User: The target is a bacterial DUF1905 domain-containing protein.

Target sequence: MHTVTGEVRRFDGPGGWYYVDVPEDVVEGFMERRGLVPVVARVGVTEWRTSLLPKGDGTKFLALKAAVRKAKELDEGDEVTVLLGPP

Starting minibinder sequence: NKEIERLKKELIKLLRESKVPEPTVKAVIMMIELDEPKMQIKLLKKAIKVVRKNKGLSSFKVLEKVYRAIIQEQMPGHADKDVKELMEGVKQ

Modelled complex:
């Protein structure tokens, strides 16, 4: 598994897309399929299947869905450590 | 939430009928699930309308329109760049 530590950020707009940027060297450890990078993400004991998403600038980010944010009490500005593994 | 599950099943059915590959169907659902339930319902209804309106188009074009509808609703200023990058990856 790869470890990502970063700040929880939020995209501007009415949606609730909270995310952590994923360093390119970490992204390169996974297979991109159809523009997405499938992963299993884990924060503490909370694990979920998801995909890294394109940010529009060639980089990828990990979205933190609402259920995960509630379970781990994560909000914009918090620091989080996520383990990423193959799907 | 029974309404969210019903709408998800309908959208999945429609995307499959448009021959969108299963991993991509899951990606669309995953993107919708990023938000809270009220927004999920809004996005599901919008995506369903888009797929129904564009029956007969290629899976590529249907997918592009669905991604645009979802991203535009959540992040209005990002839709063009995000959709472009996603669709470039789909060509691969």
């Amino acid at each position: 598994m790869h470890t990502v530590t970063g700040e929880v950020r939020r995209f501007d707009g009415p949606g609730g897309w909270y995310y952590v940027d994923v360093p390119e060297d970490v992204v390169e450890g996974f297979m991109e399929r159809r523009g997405l990078v499938p992963v299993v993400a884990r924060v503490g004991v909370t694990e979920w299947r998801t995909s890294l998403l394109p940010k529009g600038d060639g980089t990828k980010f990990l979205a933190l869905k609402a259920a995960v944010r509630k379970a781990k009490e994560l909000d914009e500005g918090d620091e989080v450590t996520v383990l990423l593994g193959p799907p | 939430n029974k309404e969210i599950e019903r709408l998800k099943k309908e959208l999945i059915k429609l995307l499959r009928e448009s021959k969108v590959p299963e991993p991509t169907v899951k990606a669309v659902i995953m993107m919708i699930e990023l938000d809270e339930p009220k927004m999920q319902i809004k996005l599901l209804k919008k995506a369903i309308k888009v797929v129904r309106k564009n029956k007969g188009l290629s899976s590529f074009k249907v997918l592009e329109k669905v991604y645009r509808a979802i991203i535009q609703e959540q992040m209005p200023g990002h839709a063009d760049k995000d959709v472009k990058e996603l669709m470039e990856g789909v060509k691969q």

All structures and effects on binding here are computed estimates, not measurements.

With this design as the reference, does p.His78Val help or hurt binding?

Expert: It is predicted to hurt badly. His78 sits in a binder loop against the target's Phe11, and the valine variant has no reliable bound position. A short, branched side chain may fail to reach that ring.

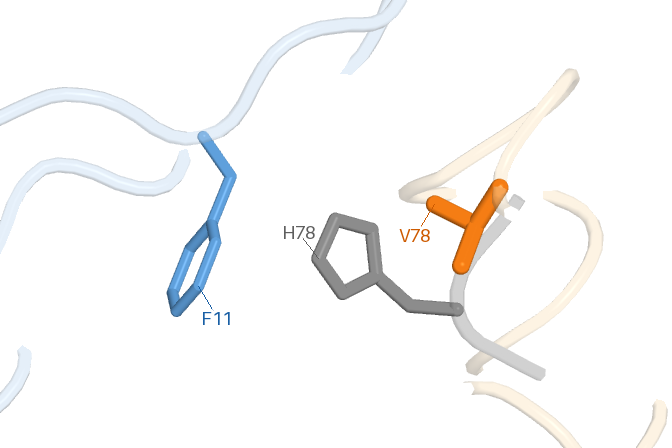
Substitution p.His78Val laid onto the reference pose near target Phe11, with the old side chain gray, the new one orange and the target blue. Throughout, dashed lines are the polar contacts of just the one model drawn; the text counts only contacts that most of the models share.

User: Is p.Leu86Tyr deleterious to binding?

Expert: Yes, predicted binding is worse. Leu86, in binder helix 5, rests on target Leu36 and Pro54, while tyrosine keeps only Pro54. Binder Met31 also loses target Leu53, and binder Val90 loses target Arg34. The larger ring probably fits this hydrophobic patch poorly.

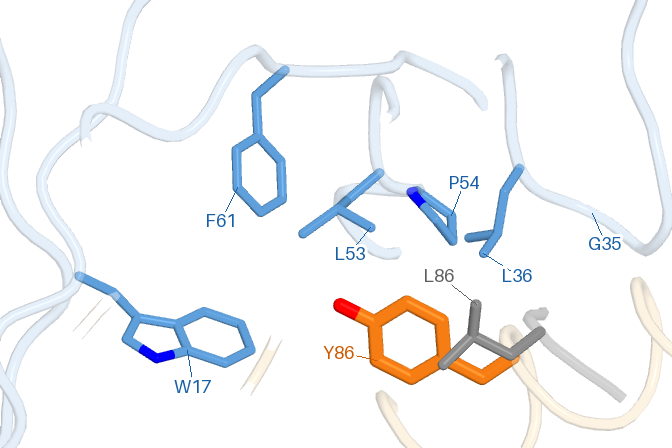
Substitution p.Leu86Tyr with target Leu36, Leu53 and Pro54.

User: Does p.Glu33Ala improve binding over the reference?

Expert: No, predicted binding declines sharply. Glu33, in binder helix 2, only grazes target Lys65, yet the alanine variant cannot be placed with confidence. So slight a contact does not explain the loss.

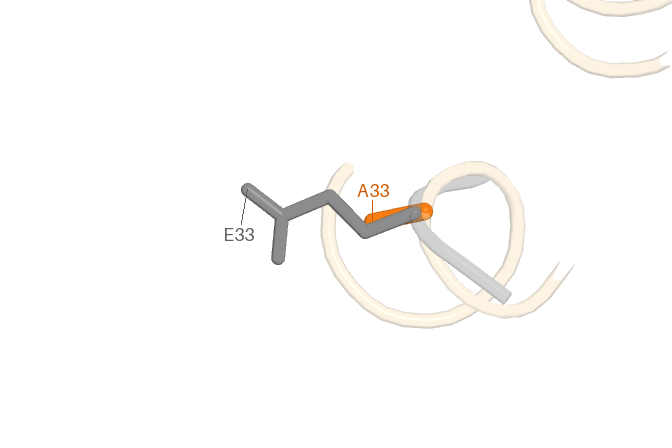
Substitution p.Glu33Ala, with no target residue close enough to draw.

User: Should p.Ala27Ile bind worse than the reference?

Expert: Yes, it is expected to bind far worse. Ala27, in binder helix 2, lightly touches target Leu36, and isoleucine leaves the binding mode uncertain. There may be too little room for a bulky, branched residue.

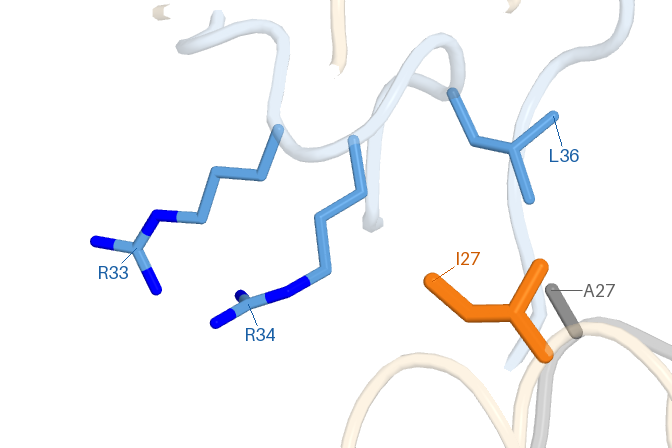
Substitution p.Ala27Ile with target Arg33, Arg34 and Leu36.

User: Does p.Met75Arg lose or gain affinity?

Expert: It loses much of its predicted affinity. Met75 reaches from a binder loop to target Phe11 and Trp17, whereas arginine yields no convincing complex. These aromatic rings likely suit a flexible, nonpolar side chain better than a charge that is costly to bury.

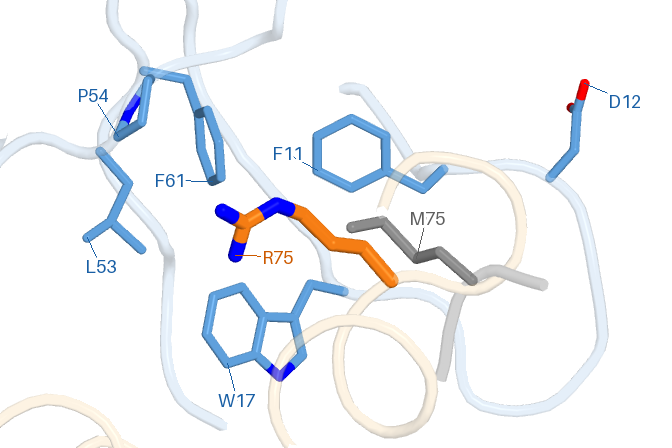
Substitution p.Met75Arg with target Phe11, Trp17 and Phe61.

User: Would p.Glu85Asn give me a better binder?

Expert: No, a much worse one is predicted. Glu85, in binder helix 5, lies against target Pro54 and Gly56 and hydrogen bonds to the Gly56 backbone. With asparagine, the binder's placement is unreliable. The shorter, neutral side chain may be unable to hold that loop.

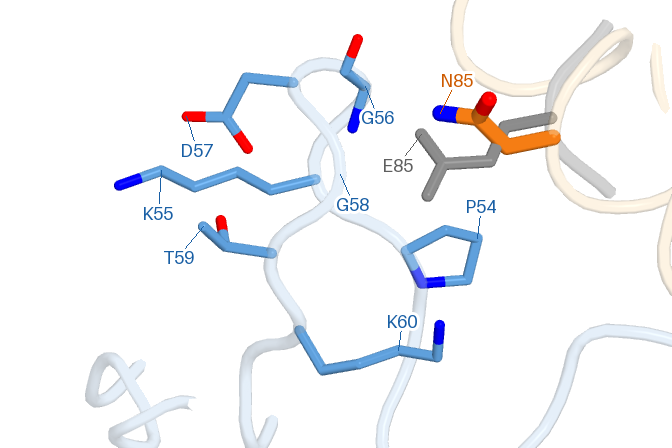
Substitution p.Glu85Asn with target Pro54 through Lys60.

User: Does p.Gly89Asp hurt or help?

Expert: It hurts modelled binding greatly. Gly89, in binder helix 5, skims target Arg34 and Gly35. Aspartate gives no dependable pose despite the nearby positive charge, perhaps because a side chain crowds this close approach.

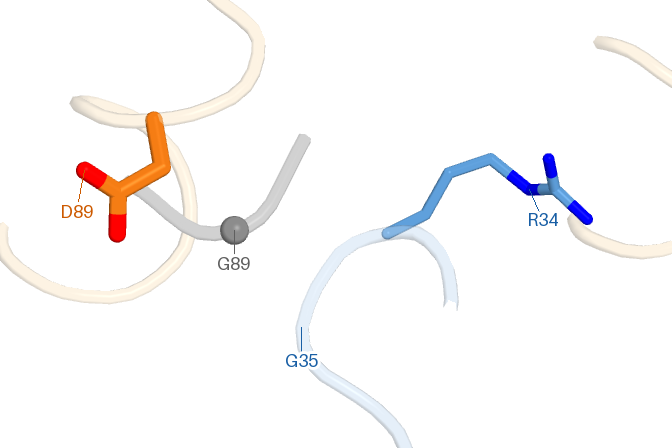
Substitution p.Gly89Asp laid onto the reference pose, with target Arg34 and Gly35.

User: Is p.Gly89Ile deleterious?

Expert: Yes, strongly so in the prediction. Glycine's light contact with target Arg34 and Gly35 again gives way to an uncertain complex. Since a charged and a hydrophobic replacement both fare badly, the position probably needs glycine's small size or backbone freedom.

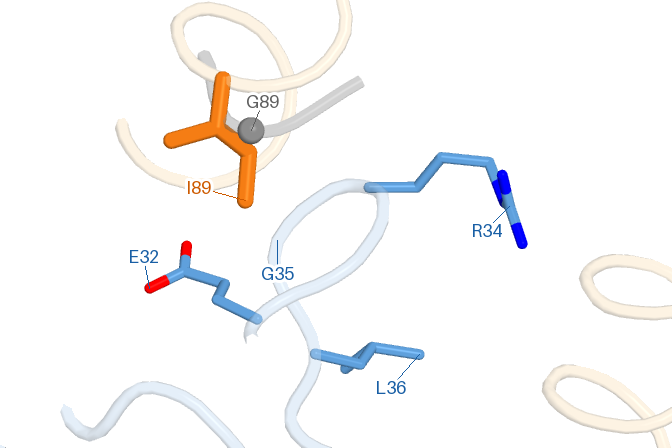
Substitution p.Gly89Ile laid onto the reference pose, with target Glu32, Arg34, Gly35 and Leu36.

User: Compared with the reference, does p.Leu86His improve binding?

Expert: No, computed binding falls steeply. Leucine covers target Leu36 and Pro54, while histidine produces no trustworthy arrangement. Together with the tyrosine result, this suggests that the patch prefers an aliphatic side chain to a ring bearing polar atoms.

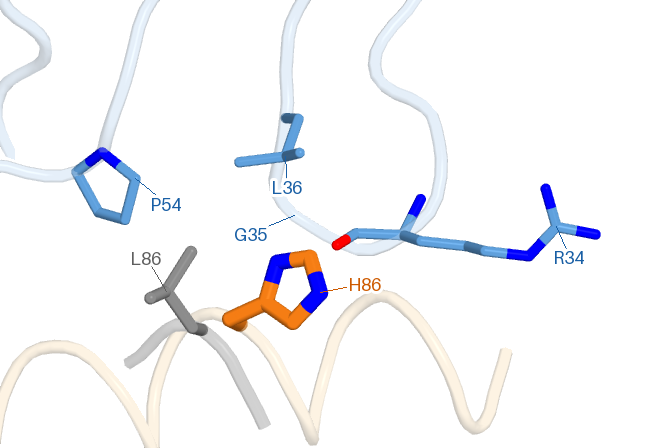
Substitution p.Leu86His with target Arg34, Gly35, Leu36 and Pro54.

User: Should I expect weaker binding from p.Glu85His?

Expert: Yes, far weaker binding is predicted. Glutamate's hold on target Pro54 and Gly56 is replaced by no well-defined interface. Neither histidine nor asparagine stands in for it, so its reach and negative charge may both matter beside this backbone.

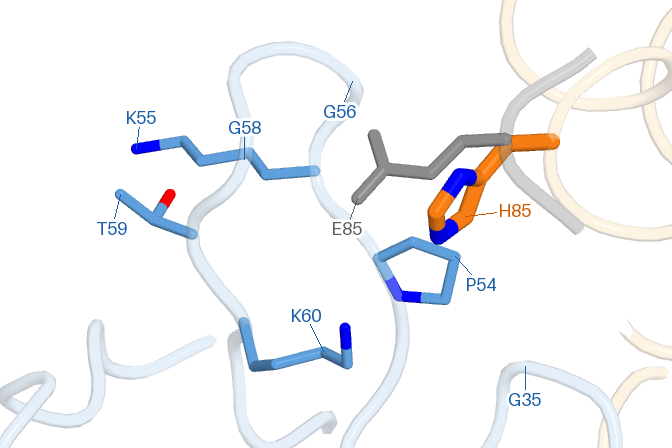
Substitution p.Glu85His with target Pro54, Gly56, Gly58 and Lys60.

User: Does p.Pro76Ala gain or lose affinity?

Expert: It is predicted to lose a great deal. Pro76, in a binder loop, meets target Pro14, and the alanine variant has no clear bound position. Proline may both supply a nonpolar contact and stiffen the loop carrying binder Met75 and His78.

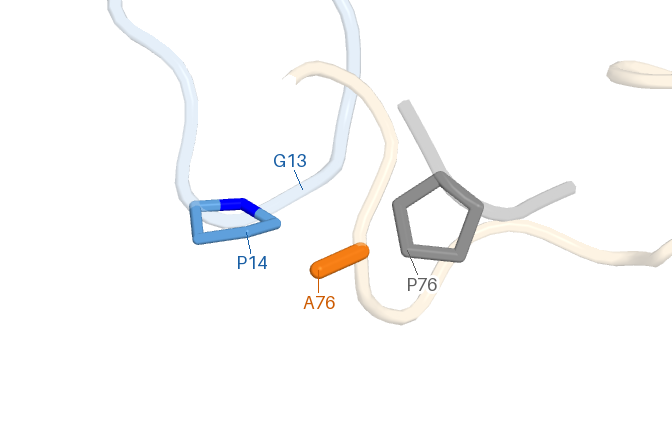
Substitution p.Pro76Ala laid onto the reference pose, with target Gly13 and Pro14.

User: Would ordering p.Pro23Phe give me a better binder?

Expert: Yes, a far better one is predicted. Pro23, in binder helix 2, only brushes target Arg34, but phenylalanine settles against target Arg33, Arg34, Leu36 and Pro38. Its ring plausibly covers a surface formed by the nonpolar residues and the arginines' aliphatic stems. This variant becomes the reference.

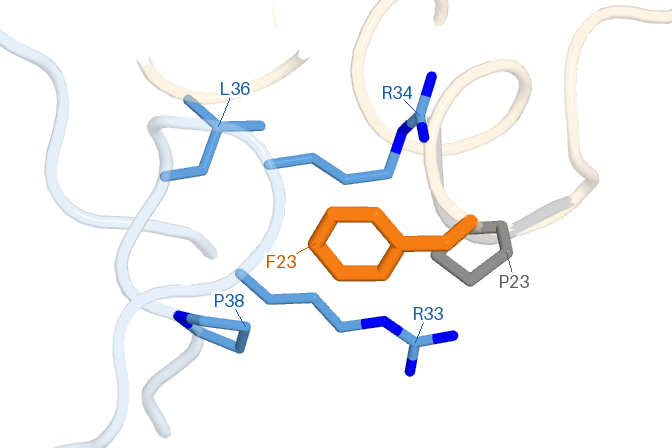
Substitution p.Pro23Phe with target Arg33, Arg34, Leu36 and Pro38.

User: Does adding p.Gln74Thr help or hurt?

Expert: It helps predicted binding. Gln74, in binder helix 4, contacts target Gly15 and Trp17 and hydrogen bonds to Trp17 and the Gly16 backbone. Threonine stays against Trp17 and forms a backbone-to-backbone hydrogen bond with it, perhaps because a shorter side chain lets the main chains approach.

Binder Met30 and Ile71 gain contacts with target Thr50 and Trp17, respectively, and binder His78 hydrogen bonds to the target's Lys55 backbone. Binder Pro21 and Val90 lose target Arg34, and binder Met31 loses target Leu53. This variant is the new reference.

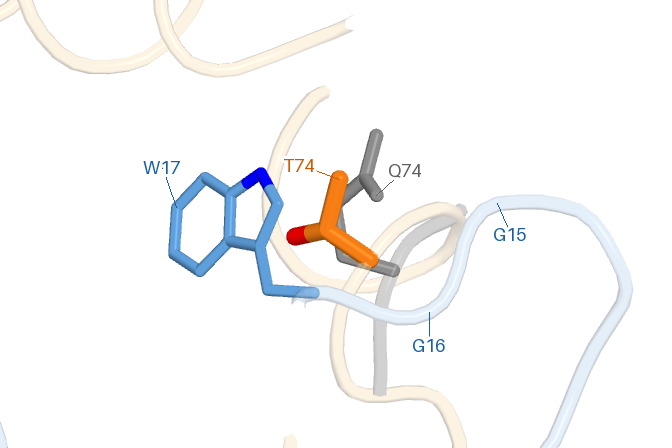
Substitution p.Gln74Thr with target Gly15, Gly16 and Trp17.

User: Is p.Asp82Ala deleterious?

Expert: No, it is predicted to be advantageous. Either residue, in binder helix 5, only grazes target Pro54, Lys55 and Gly56. However, binder Pro21, His78 and Glu85 gain packing against target Arg34, Lys55 and Gly56, respectively, while the recent Met30 and Ile71 contacts disappear. Alanine may steady the helix or avoid a partly buried charge. It joins the reference.

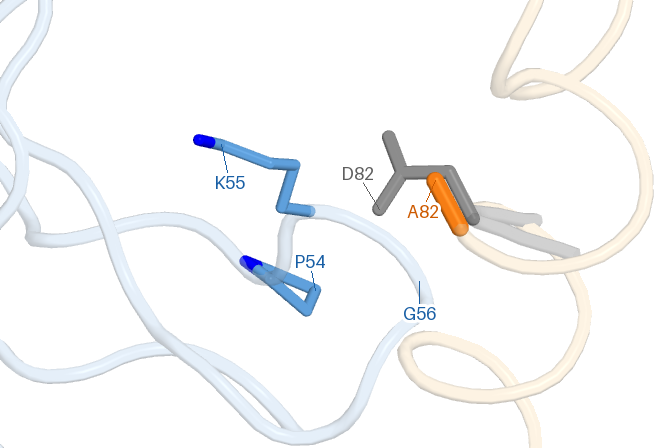
Substitution p.Asp82Ala with target Pro54, Lys55 and Gly56.

User: Does p.Asp35Met improve on that reference?

Expert: No, predicted binding is on a par, so the reference stands. Asp35, in a binder loop, hydrogen bonds to target Trp17, whereas methionine leans on Gly15 and Trp17, apparently an even trade. Binder Glu85 also exchanges packing against target Gly56 for a salt bridge with Lys60.

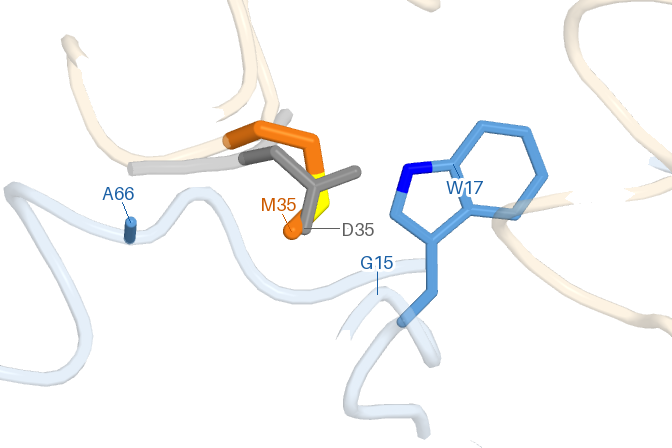
Substitution p.Asp35Met with target Gly15, Trp17 and Ala66.

User: Should p.His78Leu bind worse than the reference?

Expert: No, it is expected to bind about the same and is not carried forward. Leucine keeps histidine's contacts with target Phe11 and Lys55, and binder Glu85 again trades packing on target Gly56 for a salt bridge with Lys60. Leucine may have the reach that valine lacks, although the valine variant comes from a different reference.

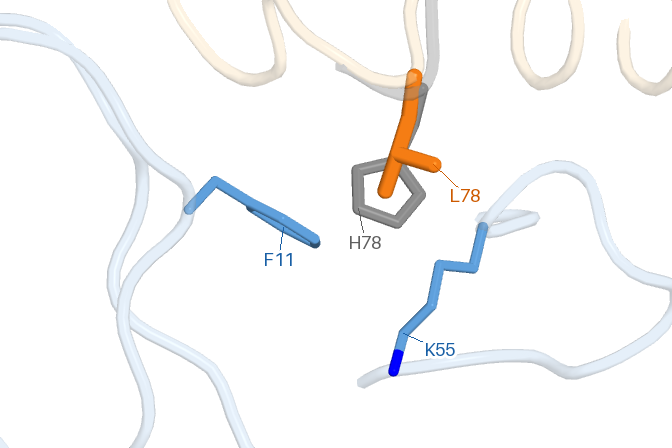
Substitution p.His78Leu with target Phe11 and Lys55.

User: Does p.Glu33Tyr lose or gain affinity?

Expert: Neither, by prediction, and the reference is unchanged. Like glutamate, tyrosine scarcely meets target Lys65, while binder Asp35 gains contact with target Gly15 and binder Glu36 with target Lys70. The negative charge seems dispensable in this background, and the loss with alanine remains unexplained.

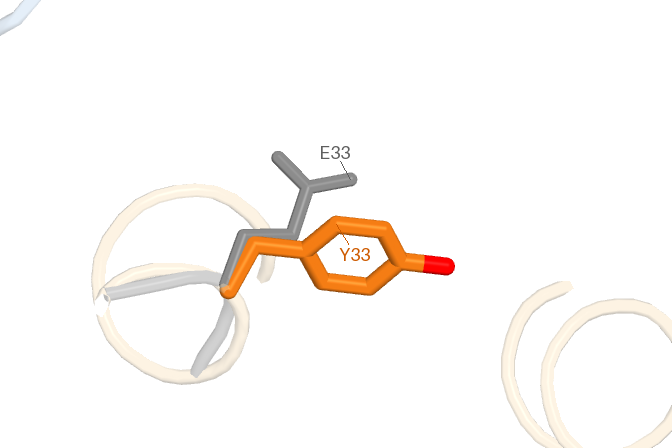
Substitution p.Glu33Tyr, with no target residue near enough to show.

User: Would p.Glu36Gln give me a better binder?

Expert: No, an equivalent one is predicted, so the reference stays. Glu36, in a binder loop, forms a salt bridge with target Arg69, while glutamine only brushes Ala66 and Arg69. Binder Glu85 loses its packing against target Gly56 but gains a salt bridge with Lys60, which may compensate.

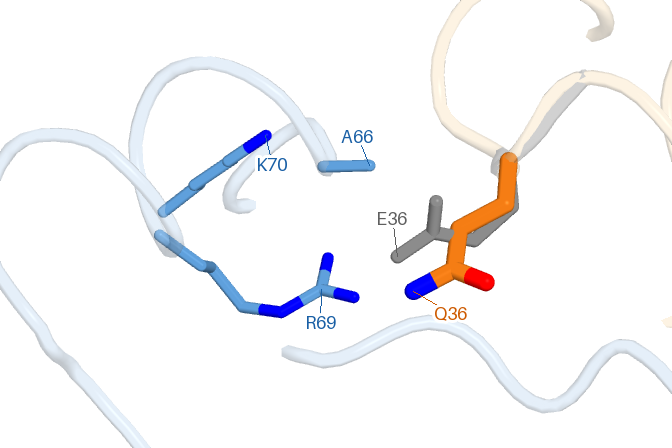
Substitution p.Glu36Gln with target Ala66, Arg69 and Lys70.

User: Which design ranks best overall?

Expert: The p.Pro23Phe/p.Gln74Thr/p.Asp82Ala variant does. It is predicted to bind far better than the start, with a confidently modelled interface.

Its sequence: NKEIERLKKELIKLLRESKVPEFTVKAVIMMIELDEPKMQIKLLKKAIKVVRKNKGLSSFKVLEKVYRAIIQETMPGHADKAVKELMEGVKQ

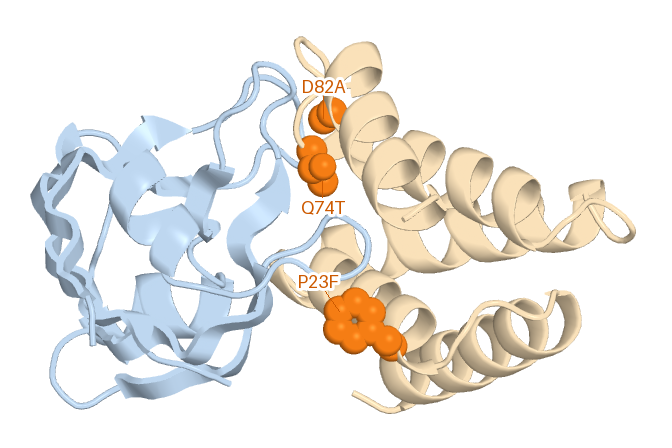
The whole final complex, with the target pale blue, the binder pale orange and the side chains that differ from the start as orange spheres.

User: What does this target want from a binder?

Expert: The predictions favor nonpolar cover in two main areas. In one, binder Phe23, the source of the largest gain, spreads over target Arg33, Arg34, Leu36 and Pro38, while the binder's aliphatic Leu86 covers target Leu36 and Pro54. In the other, binder Met31, Leu34, Ile70 and Met75 surround target Trp17, and Met75 shares target Phe11 with histidine or leucine at binder position 78.

They also favor hydrogen bonds to the target's backbone: binder Thr74 pairs with Trp17, binder Leu34 with Ala66, and binder Glu85 with Gly56 and Gly58. Small residues suit binder positions 27, 82 and 89, and proline suits 76. Binder positions 33, 35 and 36 tolerate tyrosine, methionine and glutamine, respectively, without benefit.

Judged on the starting design, the predictions argue against added bulk at 27 or 89, arginine at 75, valine at 78, asparagine or histidine at 85, tyrosine or histidine at 86, and alanine at 33 or 76.